Mutations in a nanobody against a nuclear transport factor 2 family protein

The target was a nuclear transport factor 2 family protein from Sphaerisporangium.

Target sequence: MDVIERYFQVAQRQDHEGVAACFSEDGVVVDEGRAYRGRPEIQGWREATAGTWTYTVTVLDTEHLGGQEYKAHTLVRGDFPGGEVKLTFRFTLRDGLIARLHIGEQP

Starting nanobody, numbered sequentially along the chain: QVQLVESGGGLVQAGGSLRLSCAASGILIGGLLLAWYRQDPGKQRALVARISAGGSTYYDDSVKGRFTISRDNAKNTVHLQMNSLKPEDTAVYYCNAARVLAKESYWGQGTQVTVSS

This is the structural model for those sequences.
């Protein structure tokens, strides 16, 4: 199982420590314009409870962009405003781990 | 500190128009899901319109064709153009900004819209 598949699997299970472990020690998530740097902040990103909604993420397709870069097109559904949004996850891998994940509606 | 400030509410006759504005400070809205909610006395806030970071929109059935949500990332604002207003549109309207995956949410103070017959 590659690390991208593992990321989505552990994220769907709400295994926040497992999500952080998918990243290199210096890994970065940029989630809709906000950055989380290193495994403790990435785990905190997944553990955030400020909002009251739940959601599921469905991977619609994946794309190899060249080198160590990959893109996953997703549909996010839940009880947040509008009930759904399409998000693109752009992964930069290093040594079998995620060095950078950028999430937004454009790469 | 993050702050959302609504403006543009007021009293208008039925059939008229208003344009609500929401100015954000302490955060850039460019990556955020932006929404307008309404609140009737004694009820929870209800979604009126939503615009995603990429421009995809959603409208409650009661306002489709009459209301238009828009965003101006350069000015850090979100707007609600309200046309063909009806007395039942009377409510307090709230601006909301959210980051879905982080479950992060910010609210404005609200602006009163009153539509007289």
């Amino acid at each position: 199982m590659d690390v991208i598949e593992r990321y989505f699997q552990v994220a769907q299970r709400q295994d926040h420590e497992g999500v952080a472990a998918c990243f290199s020690e210096d890994g970065v998530v940029v989630d809709e314009g906000r950055a989380y740097r290193g495994r403790p902040e990435i785990q905190g990103w997944r553990e955030a409870t400020a909002g009251t909604w739940t959601y599921t993420v469905t991977v619609l397709d994946t794309e190899h962009l060249g080198g160590q870069e990959y893109k996953a097109h997703t549909l996010v559904r839940g009880d947040f405003p509008g009930g759904e949004v399409k998000l693109t996850f752009r992964f930069t891998l290093r040594d079998g781990l995620i060095a950078r994940l950028h999430i937004g509606e454009q790469p | 500190q993050v702050q959302l400030v609504e403006s543009g509410g007021g009293l208008v006759q039925a059939g008229g128009s208003l344009r609500l504005s929401c100015a954000a400070s302490g955060i850039l809205i460019g990556g955020l899901l932006l929404a307008w909610y309404r609140q009737d006395p004694g009820k929870q806030r209800a979604l009126v319109a939503r615009i995603s970071a990429g421009g995809s929109t959603y409208y409650d059935d009661s306002v489709k064709g009459r209301f238009t949500i828009s965003r101006d990332n350069a000015k850090n604002t979100v707007h609600l153009q309200m046309n063909s207003l009806k007395p039942e549109d009377t409510a307090v309207y709230y601006c909301n900004a959210a980051r879905v995956l982080a479950k992060e949410s910010y609210w404005g103070q609200g602006t009163q819209v009153t539509v007289s017959s």

Every structure and binding outcome here was computed rather than measured.

Benchmarked against the starting nanobody, the design with A to V at position 98 ranked higher for predicted binding and became the parent. This CDR3 alanine had rested against target W53. Valine kept that contact and also reached target P81, probably filling nonpolar space between the two rings.

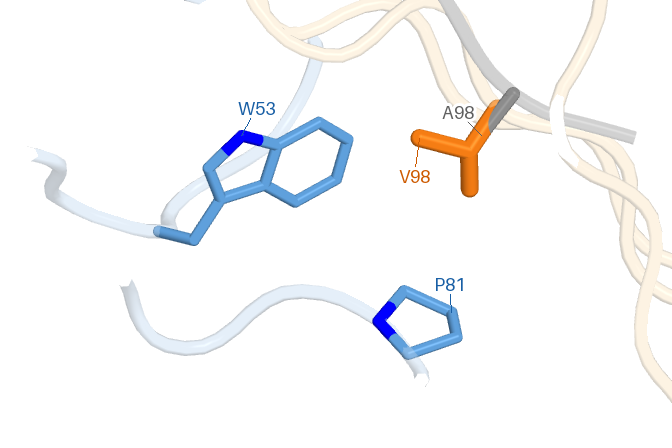
A to V at position 98, with the old side chain gray, the new one orange, and target W53 and P81 blue. Dashes in these pictures mark polar contacts in a single prediction; only those that persist from model to model count as bonds in the text.

With K to R at position 103, the nanobody was predicted to bind far less strongly than the parent. Arginine preserved the CDR3 lysine's contacts with target G51, W53 and Y55, and the loop backbone gained hydrogen bonds to target T49. However, binder L33, A35 and L47 all lost contact with target P81, suggesting a costly shift in the nanobody's seating.

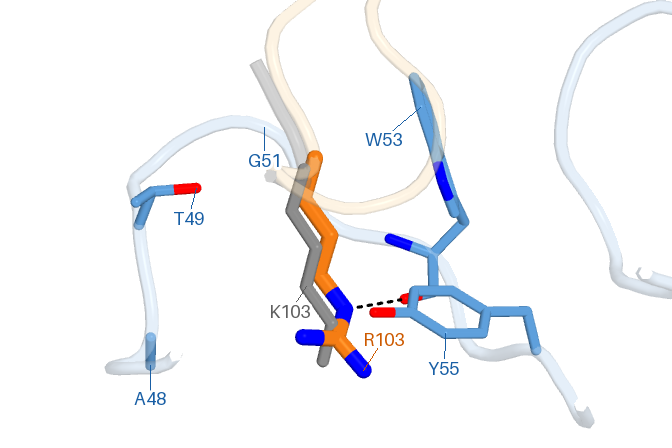
K to R at position 103, near target T49, G51, W53 and Y55.

For V to I at position 100 together with K to R at position 103, estimated affinity was higher than the parent's, and both mutations were carried forward. Isoleucine retained valine's contact with target F80, reached V85 and added a backbone hydrogen bond to target E32. Since the arginine alone had fared badly, isoleucine made the difference in this background, perhaps through fuller packing.

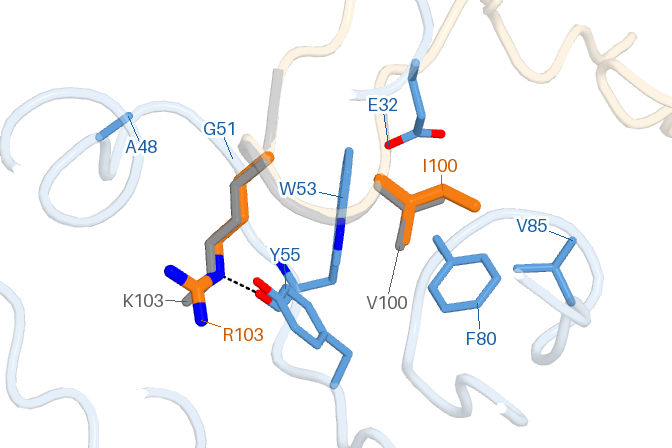
V to I at position 100 and K to R at position 103, near target E32, W53, F80 and V85.

For I to F at position 100 with R to V at position 103, predicted binding was far lower. The nanobody could not be placed reliably, leaving no contacts to compare. The ring may have crowded target F80, or valine may have been too short to replace arginine.

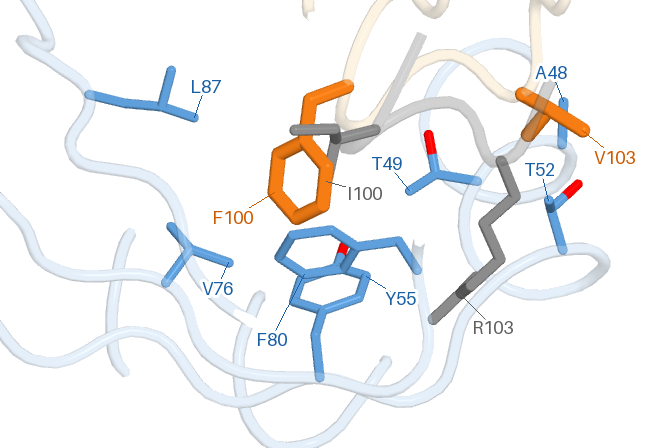
I to F at position 100 and R to V at position 103, near target Y55, F80 and L87.

Against the parent, G to R at position 54 ranked lower for predicted binding. This CDR2 position kept its backbone hydrogen bond to target E105, and arginine lay along target E105, Q106 and P107. The added contacts did not explain the decline.

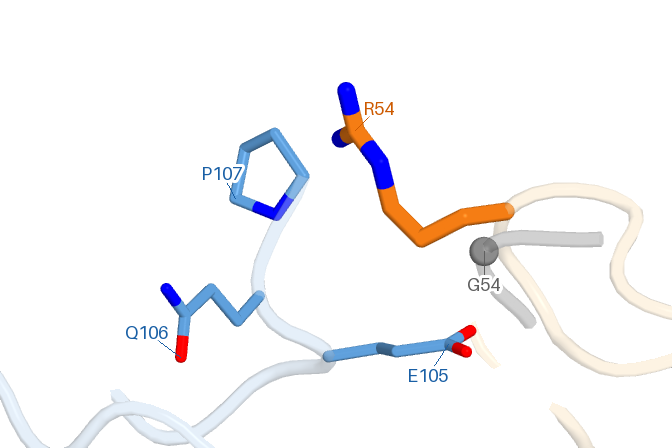
G to R at position 54, beside target E105, Q106 and P107.

The design with R to P at position 99 and S to N at position 105 was expected to bind far less strongly, and it yielded no dependable complex. In the parent's CDR3, R99 had hydrogen-bonded to the backbone of target E32, while S105 touched target W53. Proline could not donate that bond and may have distorted the loop, but neither mutation was tested alone.

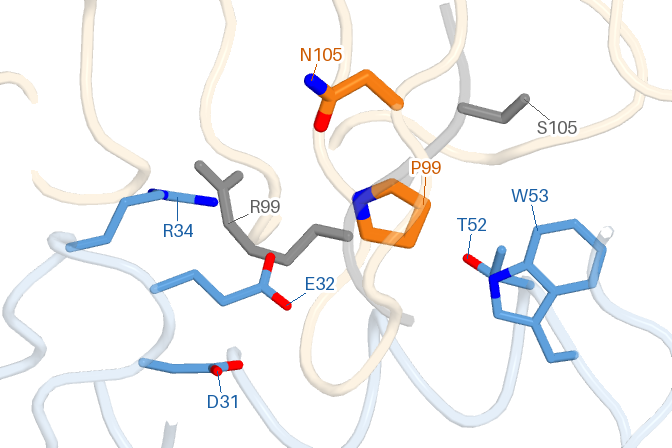
R to P at position 99 and S to N at position 105, near target E32, R34 and W53.

With R to D at position 99 and E to D at position 104, estimated affinity fell far below the parent's, and the binding geometry was again uncertain. Aspartate at 99 may have been repelled by target D31 and E32. Shortening binder E104 could also have strained its salt bridge with target R34.

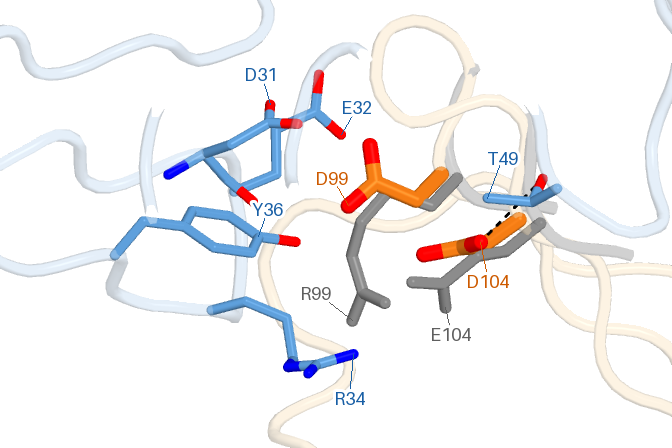
R to D at position 99 and E to D at position 104, near target D31, E32 and R34.

For G to Y at position 31, predicted binding was higher, and this design became the parent. The CDR1 glycine had only grazed target E32. Tyrosine lay against both E32 and G33, its broad ring apparently covering a target loop that glycine had left exposed.

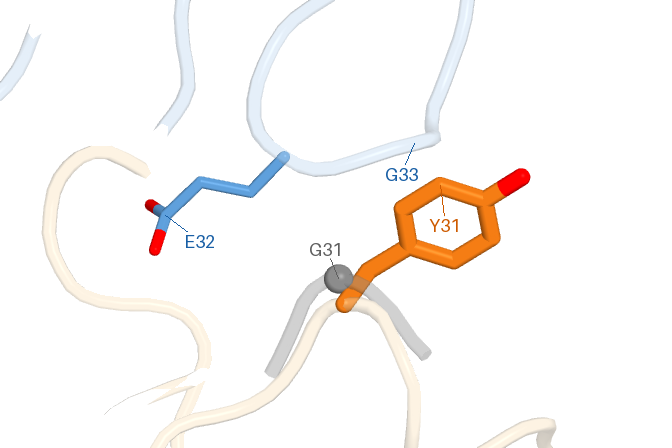
G to Y at position 31, beside target E32 and G33.

Compared with that parent, A to G at position 53 with G to S at position 54 ranked far lower for predicted binding. Both positions kept their backbone hydrogen bonds to target E105, and serine added one through its hydroxyl. Binder L33 gained contact with target F80, while binder R99 lost its packing against target E32. These modest changes left so large a fall unexplained.

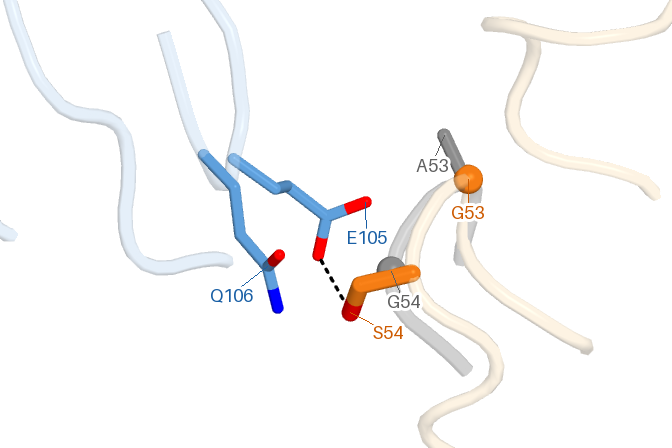
A to G at position 53 and G to S at position 54, beside target E105 and Q106.

With I to D at position 100, the nanobody was modelled as binding far less strongly, with no trustworthy placement. Isoleucine had nestled against target F80 and V85. Burying a carboxylate there would probably strip away its water without supplying a compensating charge.

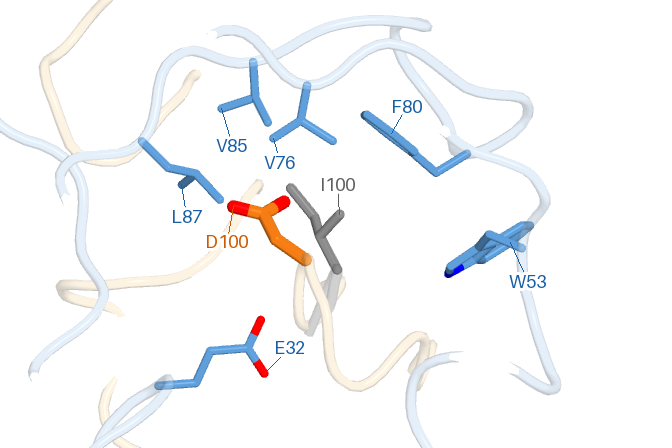
I to D at position 100, near target W53, F80 and V85.

The estimated affinity for E to R at position 104 was close to that of the parent, which was retained. The salt bridge to target R34 gave way to a hydrogen bond with the target's E47 backbone and contact with T49. Binder L101 gained packing against target V76 and F89 but lost a hydrogen bond to E32. Gains and losses seemed to cancel.

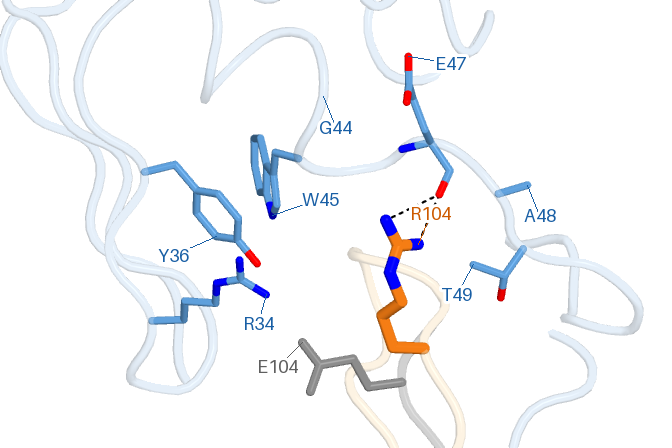
E to R at position 104, near target R34, E47 and T49.

For S to T at position 52 with G to S at position 54, predicted binding was steady, and neither mutation was kept. Both new side chains touched and hydrogen-bonded to target E105. The parent already held that glutamate from both positions, so further contact may have offered little.

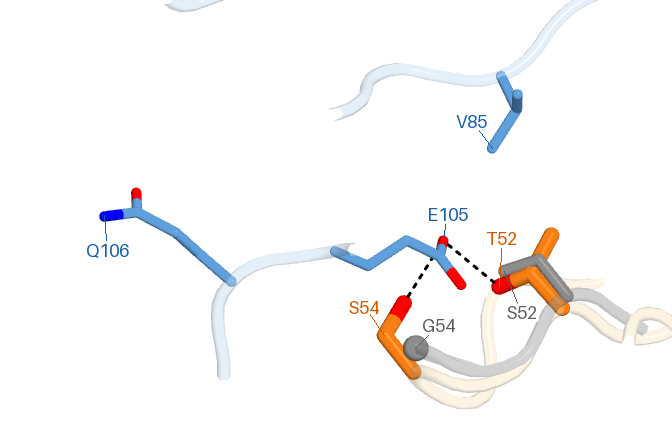
S to T at position 52 and G to S at position 54, near target V85 and E105.

Benchmarked alone against the same parent, S to T at position 52 ranked about equally for predicted binding and was set aside. Threonine preserved serine's hydrogen bond to target E105 and, being a methyl group larger, also touched target V85, without evident benefit.

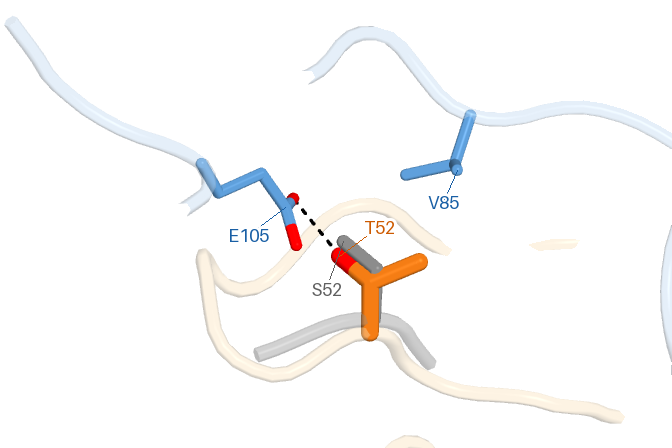
S to T at position 52, beside target V85 and E105.

The design with I to R at position 100 and R to M at position 103 was predicted to bind far less strongly, and its position on the target was unresolved. A charge at 100 again seemed ill suited to nonpolar surroundings. Methionine also could not replace the hydrogen bonds that the parent's R103 made to the target backbone at A48 and W53.

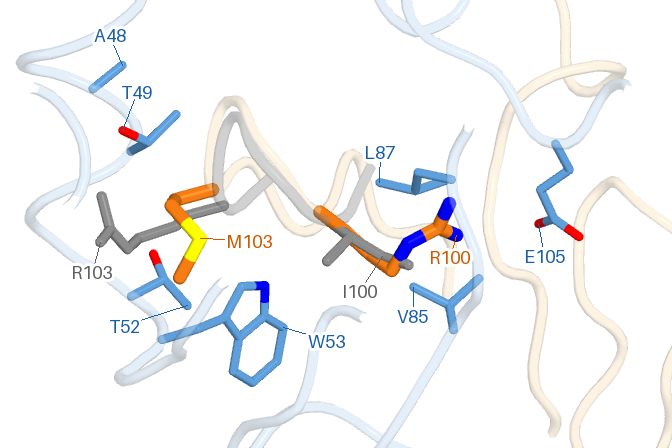
I to R at position 100 and R to M at position 103, near target A48, W53 and V85.

Affinity with A to V at position 53 was estimated to be lower than the parent's. Alanine's backbone had hydrogen-bonded to target E105, whereas valine scarcely reached it. Binder L101 also lost its backbone bond to target E32. The branched side chain may have nudged CDR2 out of position.

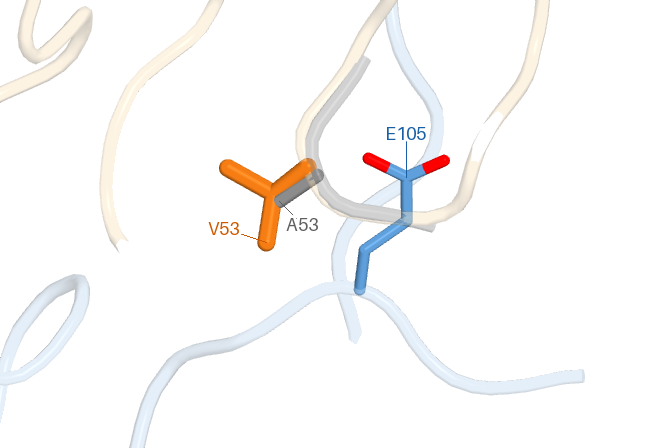
A to V at position 53, beside target E105.

For S to T at position 52 with I to V at position 100, predicted binding held steady, and the parent stayed. Threonine again touched target V85, while valine reproduced isoleucine's backbone bonds and its packing against target F80 and V85. Isoleucine's earlier advantage therefore appeared to depend on the surrounding sequence.

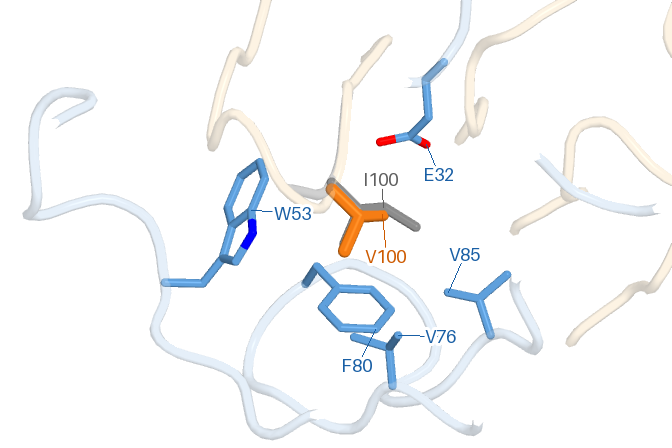
I to V at position 100, near target E32, W53, F80 and V85.

Relative to the parent, R to L at position 103 with E to M at position 104 ranked far lower for predicted binding. Leucine still lay against target W53 and Y55 but lacked arginine's hydrogen bonds. Methionine merely brushed target R34, where glutamate had formed a salt bridge. Removing both sets of polar contacts was the likely cost.

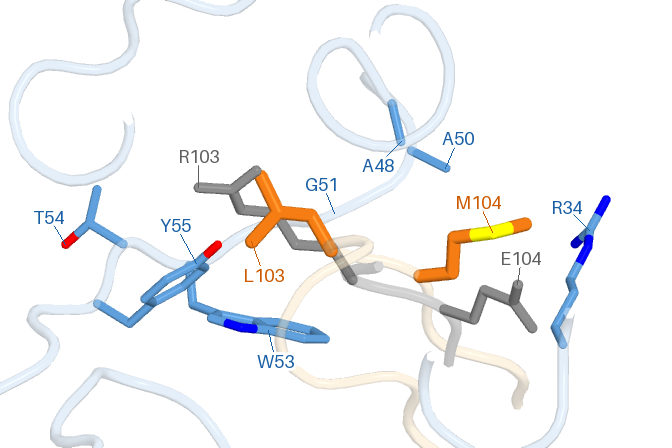
R to L at position 103 and E to M at position 104, near target R34, W53 and Y55.

With R to S at position 103, the nanobody was expected to bind less strongly than the parent. Serine touched target T52 and W53 but gave up arginine's contacts with T49 and Y55 and its bonds to the target backbone. It was presumably too short to span this surface.

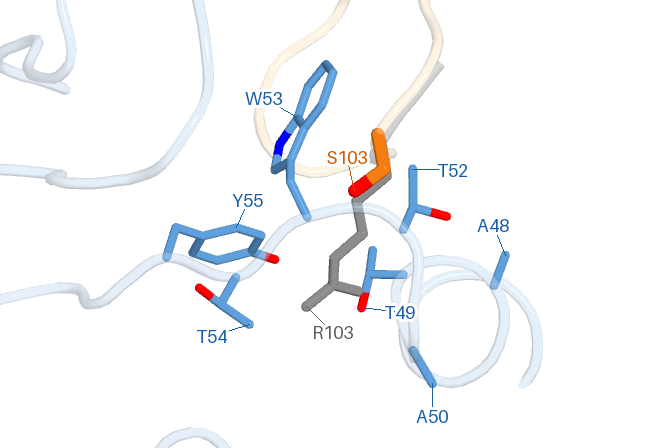
R to S at position 103, near target T49, T52, W53 and Y55.

For S to T at position 52 combined with E to R at position 104, estimated affinity was higher than the parent's, and both mutations were kept. Threonine maintained the hydrogen bond to target E105, and arginine again exchanged target R34 for E47 and T49. Binder R50 gained a hydrogen bond to the backbone of target P81, and binder L101 reached target V76 and F89. Each mutation had been neutral alone, so small benefits may have added up.

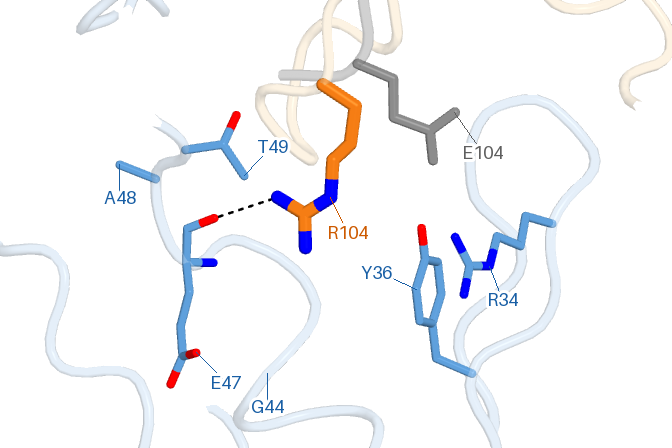
E to R at position 104, near target R34, E47 and T49.

That design was the best overall. Carrying Y31, T52, V98, I100, R103 and R104, it ranked far above the starting nanobody for predicted binding and had a confidently modelled interface.

Final sequence: QVQLVESGGGLVQAGGSLRLSCAASGILIGYLLLAWYRQDPGKQRALVARITAGGSTYYDDSVKGRFTISRDNAKNTVHLQMNSLKPEDTAVYYCNAVRILARRSYWGQGTQVTVSS

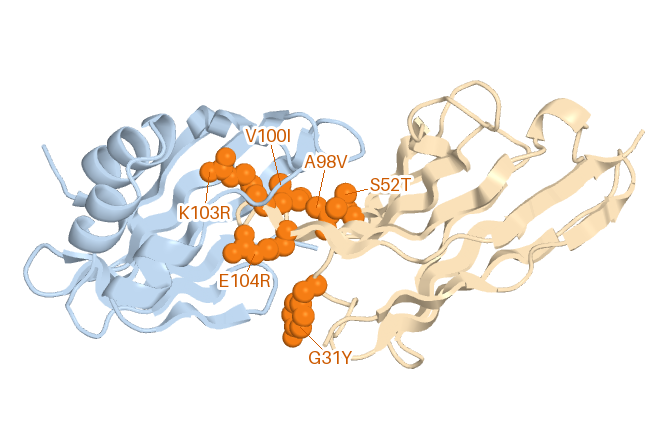
The final complex, with the target pale blue, the binder pale orange, and side chains that differ from the start as orange spheres.

The predictions favored a nonpolar CDR3 core: valine at 98 against target W53 and P81, and isoleucine or, in some backgrounds, valine at 100 against target F80 and V85. Binder L101, never mutated, lay among target Y55, V76, L87, F89 and I103, while binder L33, A35, Y37, L47 and R50 surrounded target P81.

Around that core, they favored tyrosine at 31 over target E32 and G33, and small CDR2 residues to hold target E105, with a hydroxyl at 52 and alanine at 53. Long hydrogen-bond donors at 99 and 103 appeared to suit the target's exposed backbone, and arginine at 104 helped only alongside threonine at 52. The predictions disfavored designs with charge or an aromatic ring at 100, proline or aspartate at 99, short or nonpolar side chains at 103, or bulky ones at 53 or 54, although several of these mutations were seen only in pairs.